# Fitting a minibinder to a DUF2577 protein

An exposed beta sheet poses an awkward chemical problem: a binder has to shield its greasy side chains from water while accommodating the charges among them. On the DUF2577 domain-containing protein from Lysinibacillus fusiformis, this site mixed isoleucines and other nonpolar residues with aspartates and lysines.

Target sequence: MMFKERENVKSEFIVVGKVLQTAPLKVADGAEISVDEGDELIVTKTIKTLIQSGELKIDDKVLMISDNGKYAAIDKVV

Starting binder: SNPKAIIVKKLNNLSDEEKKKYVSELGGHILEKMGELAKEDLSDADKKTVKSILEKAKDFVKEYGVNLVEEFDKLIKEVS

The predicted pose of the binder on its target:
Amino acid sequence: MMFKERENVKSEFIVVGKVLQTAPLKVADGAEISVDEGDELIVTKTIKTLIQSGELKIDDKVLMISDNGKYAAIDKVV
Amino acid sequence: SNPKAIIVKKLNNLSDEEKKKYVSELGGHILEKMGELAKEDLSDADKKTVKSILEKAKDFVKEYGVNLVEEFDKLIKEVS
Repeated sequence: MMFKERENVKSEFIVVGKVLQTAPLKVADGAEISVDEGDELIVTKTIKTLIQSGELKIDDKVLMISDNGKYAAIDKVV
Repeated sequence: SNPKAIIVKKLNNLSDEEKKKYVSELGGHILEKMGELAKEDLSDADKKTVKSILEKAKDFVKEYGVNLVEEFDKLIKEVS
């Protein structure tokens, strides 16, 4: 079963990213884009808390909002 | 049940009323989590990014008939 596109809506501003590392946080947006905390990625207290508690791990999914190549990591996706 | 994390759904699978409910919940969640950033001593560049993202989130929820404009504008003002 192929996971087909999910975003016909062209809503690039809502992004589900994959955690590539947690210290510092790096999140992938698709195959070729990744963003780092302190660079193009702003990290909410919620995400920082999940990292500190070990509840956010590599390969977990995070909800991000993006604008013009800049991102905010909002919360873990269930 | 008591889900603590946001559930991401594909909007195109929902009726208009279901979209509005989901987007309302998502908008409230964004306000809550981004609200912590508004209280931080952000750099000028980070303030600009946070405000831009909040403006986009405000426009997104409004597109679906969700009225959170005052809440988003309040938070944007706090970042300024």

The 80-residue binder met the target with an N-terminal loop and two helices. All structures and effects on binding below were computed, not measured. Each variant was built on the best design so far, called the reference, and compared with it.

## 1. I53->M

When I53->M was introduced, the predicted complex was tighter. In helix 2, isoleucine had rested against target I65, Y71 and A72. The longer, more flexible methionine kept these partners and reached D67 and K70, plausibly fitting the surface better. The binder also shifted, and its E36 gained a hydrogen bond to the target's K45 backbone. This variant became the reference.

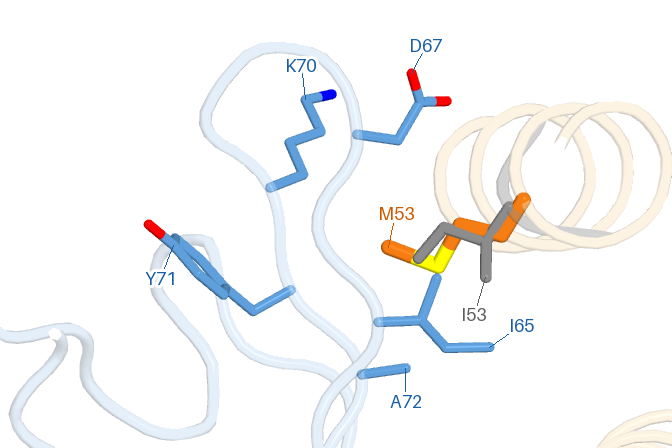
I53->M beside target I65, D67, K70, Y71 and A72, with the old side chain gray, the new orange and the target blue. Dashes in these pictures mark polar contacts in a single prediction; the text follows the consensus of the predictions, so the two can differ.

## 2. A5->V

A5->V left the binder about equally potent in the prediction. This loop alanine had only grazed target V78, whereas valine lay against both V77 and V78. The extra nonpolar contact brought no evident benefit, and A5 stayed.

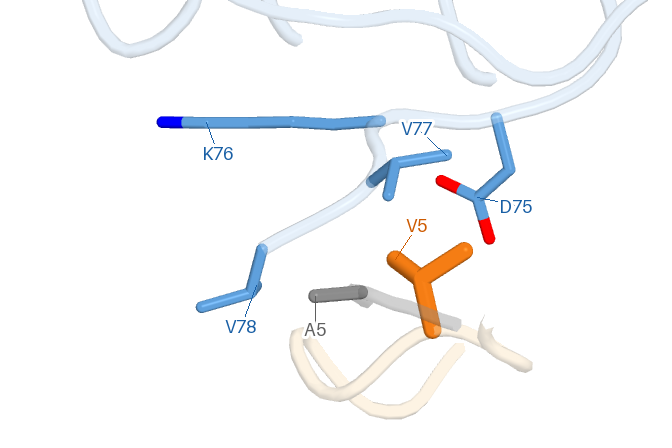
A5->V near target D75, K76, V77 and V78.

## 3. L37->F

The L37->F variant was predicted to engage the target as strongly as the reference did. Leucine in helix 1 had touched target I42 and T44, but the ring kept only I42. As the binder moved, its L26 and I30 picked up target L63 and F13, while its E36 lost backbone hydrogen bonds. These changes may have cancelled out, and the edit was not kept.

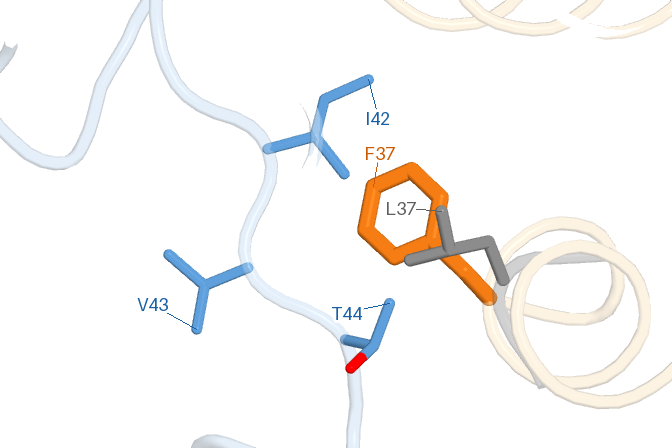
L37->F beside target I42, V43 and T44.

## 4. I30->T, E36->Y, L37->F, F60->D

This variant was expected to bind far less avidly than the reference and was discarded. It had no reliable bound model, so only the old contacts offered clues. In helix 1, I30 had covered target I65, and E36 had hydrogen-bonded to K45 and T46. In helix 2, F60 had leaned on target F13. Putting polar or charged groups on nonpolar patches could have been costly, as could replacing the glutamate. L37->F had been tolerated alone, but blame could not be assigned to any one edit.

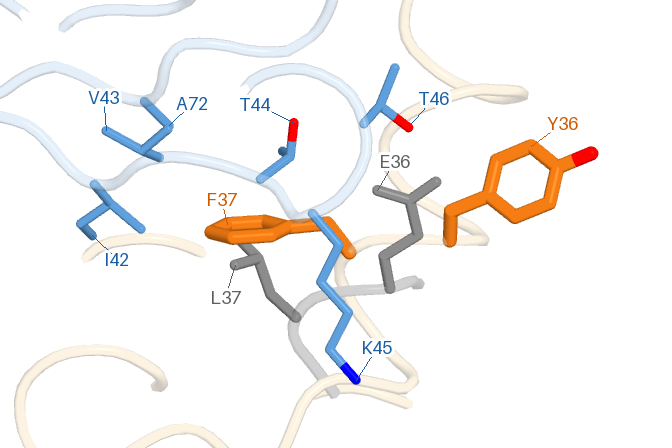
L37->F and E36->Y near target I42, V43, T44, K45 and T46.

## 5. K4->R, I7->T, L11->W, A57->S

Predicted binding by this variant resembled that of the reference. In the loop, R4 reached target V78, which lysine had not, while positions 7 and 11 still had no stable partner. In helix 2, the similarly small serine kept alanine's contact with target F13. Little changed at these positions, and none of the edits was retained.

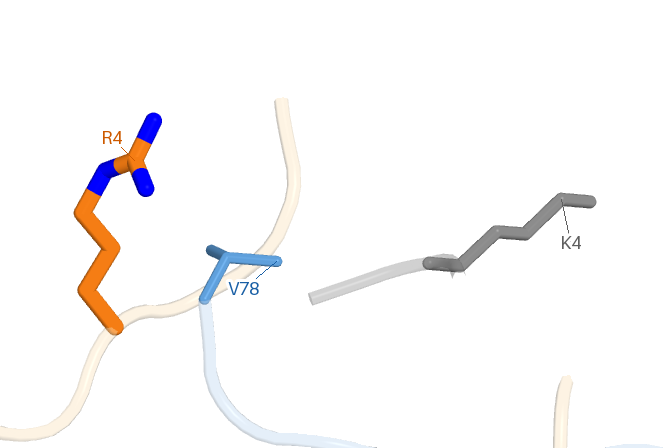
K4->R near target V78, with the old binder superimposed on the new pose.

## 6. K56->I

K56->I yielded a binder modelled to grip just as firmly as the reference. The helix 2 lysine had touched target F13 and formed a salt bridge with D67. Isoleucine touched both residues in a shifted pose but could not pair charges. The bridge therefore seemed dispensable, perhaps because water competes well for exposed charges. The reference kept K56.

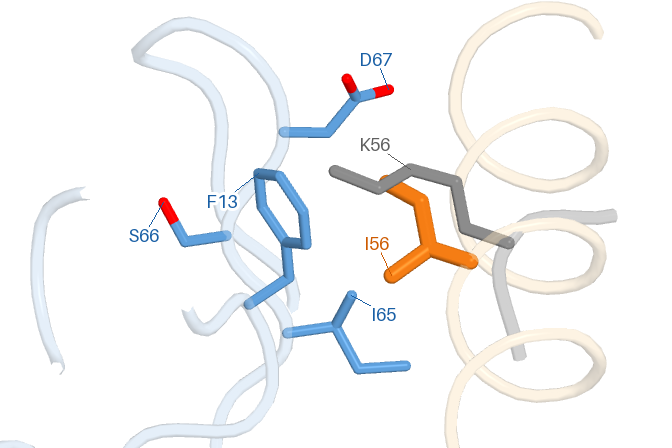
K56->I beside target F13, I65, S66 and D67.

## 7. K9->A, E25->F, M53->F, K56->H

With these edits introduced, the computed complex was about as tight as before. Position 9 in the loop and position 25 in helix 1 made no lasting contact either way. F53 added target I42 and S66 to methionine's partners, and H56 replaced the D67 salt bridge with a hydrogen bond. Binder E36 lost its backbone hydrogen bonds, possibly offsetting any gain. The set was dropped.

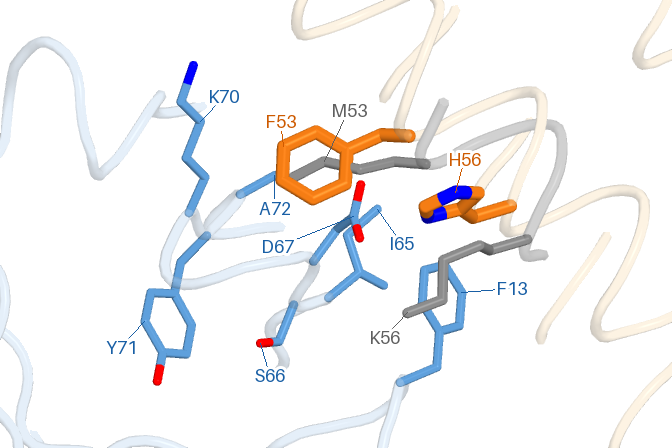
M53->F and K56->H among target F13, I65, D67, K70, Y71 and A72.

## 8. M53->F

On its own, M53->F left predicted potency essentially unchanged. The ring again spread to target I42 and S66, but the binder shifted, its M34 leaving A72 and its E36 leaving K45. There was evidently room for an aromatic residue, though wider contact at one position did not improve the whole interface. M53 remained.

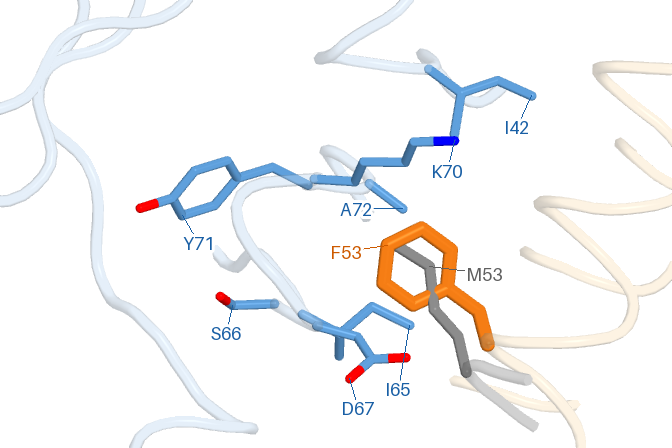
M53->F against target I42, I65, S66, D67, K70, Y71 and A72.

## 9. L26->I

The L26->I variant engaged the target, by prediction, as strongly as the reference did. Leucine in helix 1 had brushed target L63, and its isomer brushed both L63 and I14. The binder's loop gained contacts while its E36 lost some. Such a glancing position probably cared little about branching, and the edit was set aside.

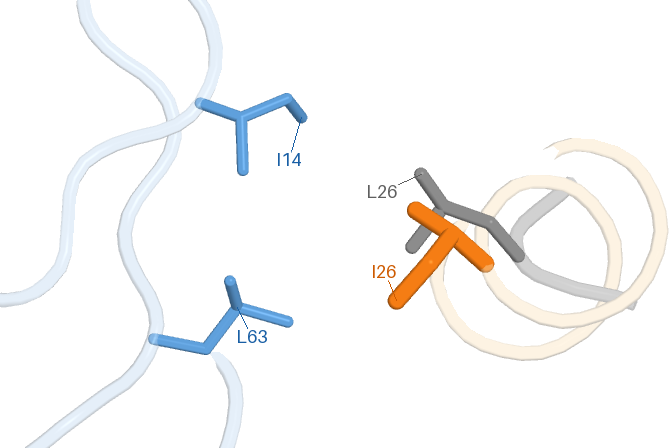
L26->I near target I14 and L63.

## 10. K56->F

The K56->F variant was expected to bind less avidly than the reference and was rejected. Phenylalanine still touched target F13 and D67, without the salt bridge. Isoleucine had lost that bridge with no apparent penalty, so the contacts did not fully explain the drop. A large ring unable to hydrogen-bond as histidine did may have sat poorly beside the aspartate.

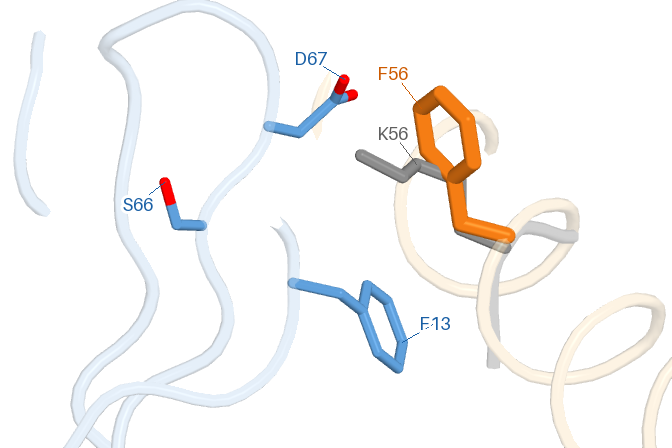
K56->F beside target F13, S66 and D67.

## 11. S1->N

Computed binding by the S1->N variant matched that of the reference. Neither polar residue held a persistent target contact at the tip of the loop, which probably explained the indifference. S1 was retained.

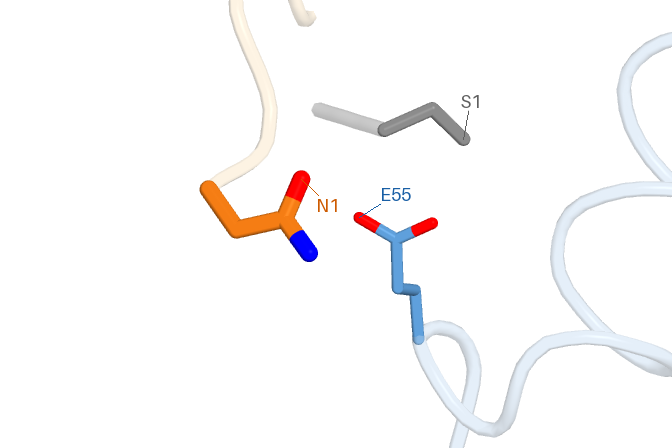
S1->N with target E55, the old binder overlaid on the new pose.

## 12. F60->I

F60->I gave a binder predicted to hold on about as firmly as the reference. Both side chains lay against target F13, although the pose moved. A sizeable aliphatic group apparently served as well as a ring here. The reference was unchanged.

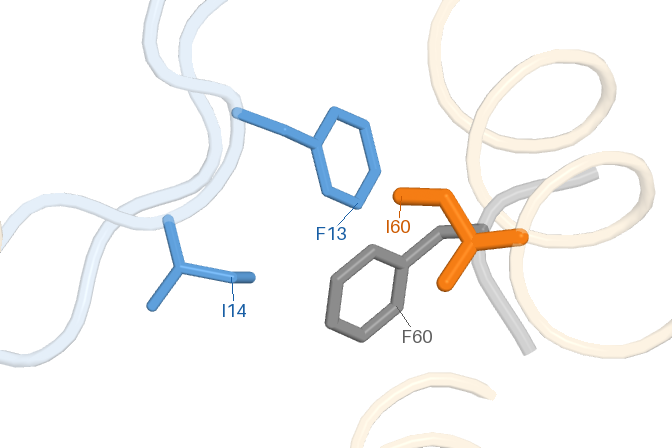
F60->I next to target F13 and I14.

## 13. I6->L

When I6->L was introduced, the modelled complex was no tighter or weaker. Isoleucine had lacked a regular partner, whereas leucine met target L63 and V77 and formed a main-chain hydrogen bond with V78. Ordering a loop costs entropy, which might explain why these contacts earned nothing. The edit was not adopted.

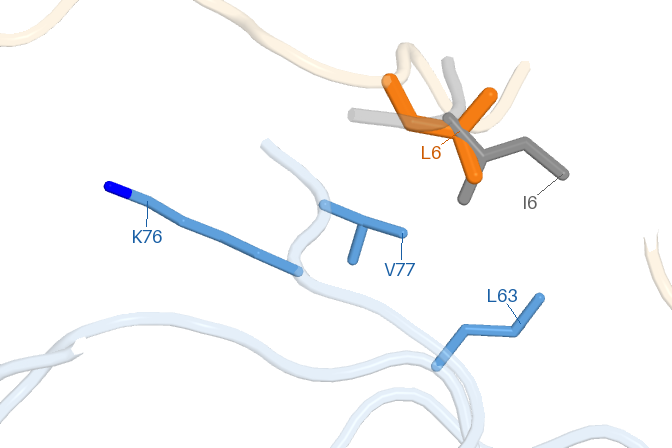
I6->L near target L63, K76 and V77.

## 14. I7->L, K10->E, T49->N, F60->A

These edits made the binder far less potent in the prediction and were abandoned. In the loop, L7 gained target V16 and position 10 stayed uninvolved. In helix 2, N49 kept target K70 but lost threonine's contact with I42, while A60 still touched F13 with only a methyl group. Binder H29 and E36 also lost contacts. Poorer coverage of I42 and F13 was a plausible cause, though none of these edits was tested alone.

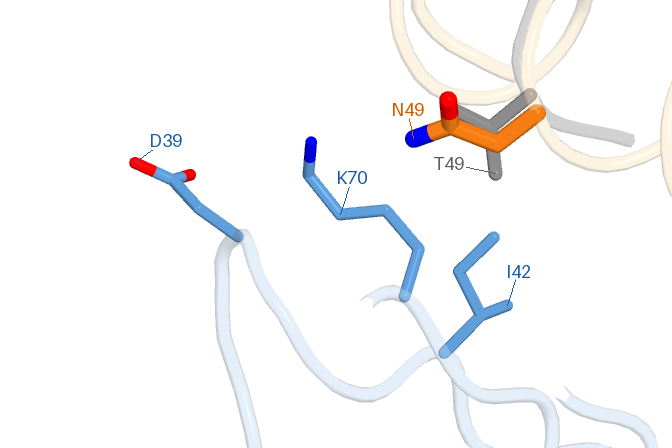
T49->N beside target D39, I42 and K70.

## 15. N2->Q

The N2->Q variant was modelled to engage the target as well as the reference did. The pose shifted, but neither amide settled against the target, so lengthening this loop side chain seemed immaterial. N2 stayed.

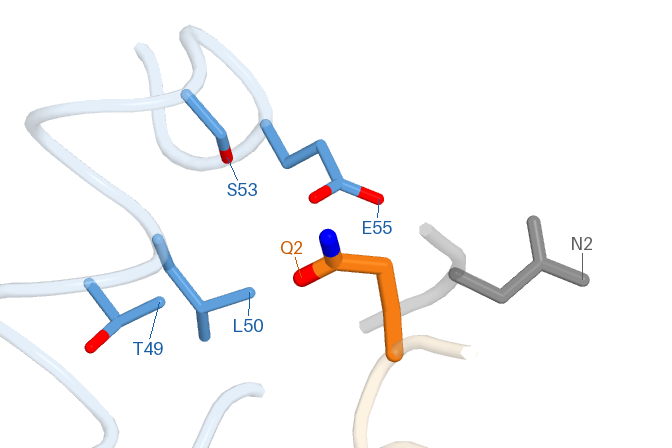
N2->Q with target T49, L50, S53 and E55.

## 16. P3->A, L11->F, L37->F, A57->L

This variant was predicted to bind more avidly than the reference and replaced it, carrying all four edits forward. Loop positions 3 and 11 remained without stable partners. F37 kept target I42 and T44 and added V43. Where A57 had touched only target F13, leucine extended to I14 and I65, a good chemical match for that nonpolar patch. Since L37->F alone had been neutral, filling this space was an attractive explanation, but A57->L was never isolated and the edits may have cooperated.

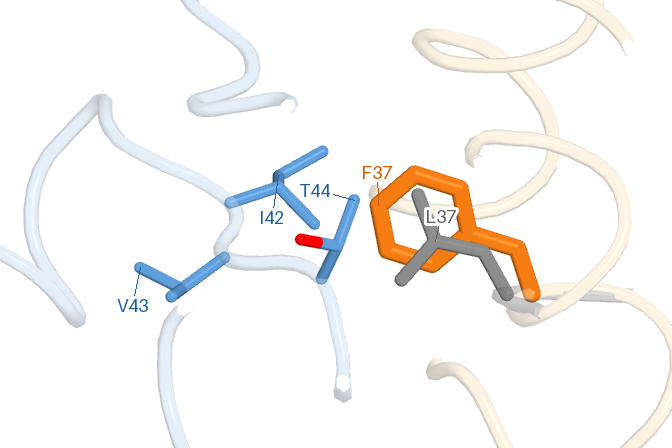
L37->F against target I42, V43 and T44.

## 17. F37->L, M53->R, K56->Q, F60->K

Predicted binding by this variant trailed far behind the reference, and it was not kept. No dependable complex emerged. Previously, binder M53 had covered target I65, Y71 and A72, and F60 had covered F13 and I14. Placing charges on those largely nonpolar surfaces would carry a desolvation cost. The variant also gave up the ring at 37 and the salt bridge from K56, so the cause remained uncertain.

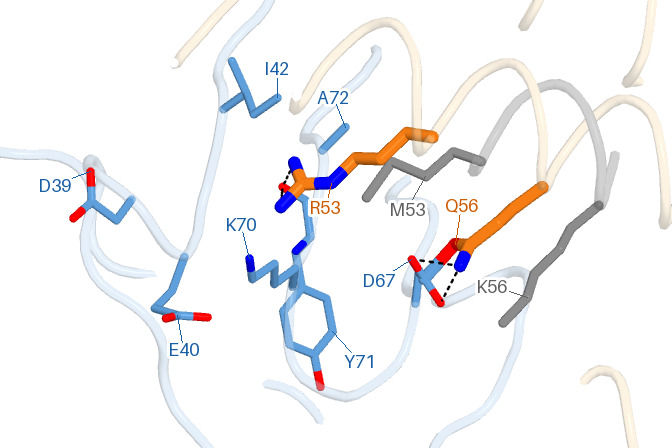
M53->R and K56->Q near target I42, D67, K70, Y71 and A72.

## What this target wants

The best design was variant 16, which combined I53->M with P3->A, L11->F, L37->F and A57->L. It had a confidently modelled interface and was predicted to bind better than the start.

Final binder: SNAKAIIVKKFNNLSDEEKKKYVSELGGHILEKMGEFAKEDLSDADKKTVKSMLEKLKDFVKEYGVNLVEEFDKLIKEVS

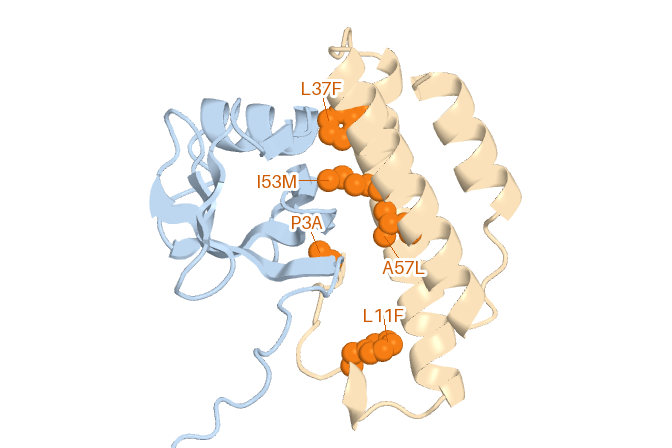
The final complex, with the target pale blue, the binder pale orange and side chains changed from the start as orange spheres.

The predictions favored nonpolar coverage of the sheet by both helices. Binder position 53 suited methionine or phenylalanine over target I65, Y71 and A72. Position 60 suited phenylalanine or isoleucine against F13, and position 37 took leucine or phenylalanine against I42. The best design also placed I30 and L57 on I65, M34 on I74 and T49 on I42, although their individual contributions were not established.

Polar contacts bordered this patch: binder H29 with target D75, E36 with K45 and T46, and S52 and K56 with D67. The K56 salt bridge and E36 backbone bonds could each be lost without a net predicted penalty, and extra loop contacts brought no clear gain.

The predictions argued against phenylalanine at 56 and, less directly because those edits came in groups, against charge at 53 or 60, a tiny residue at 60 and a polar one at 30. They favored keeping the center hydrophobic and well filled, with polar groups at its edges.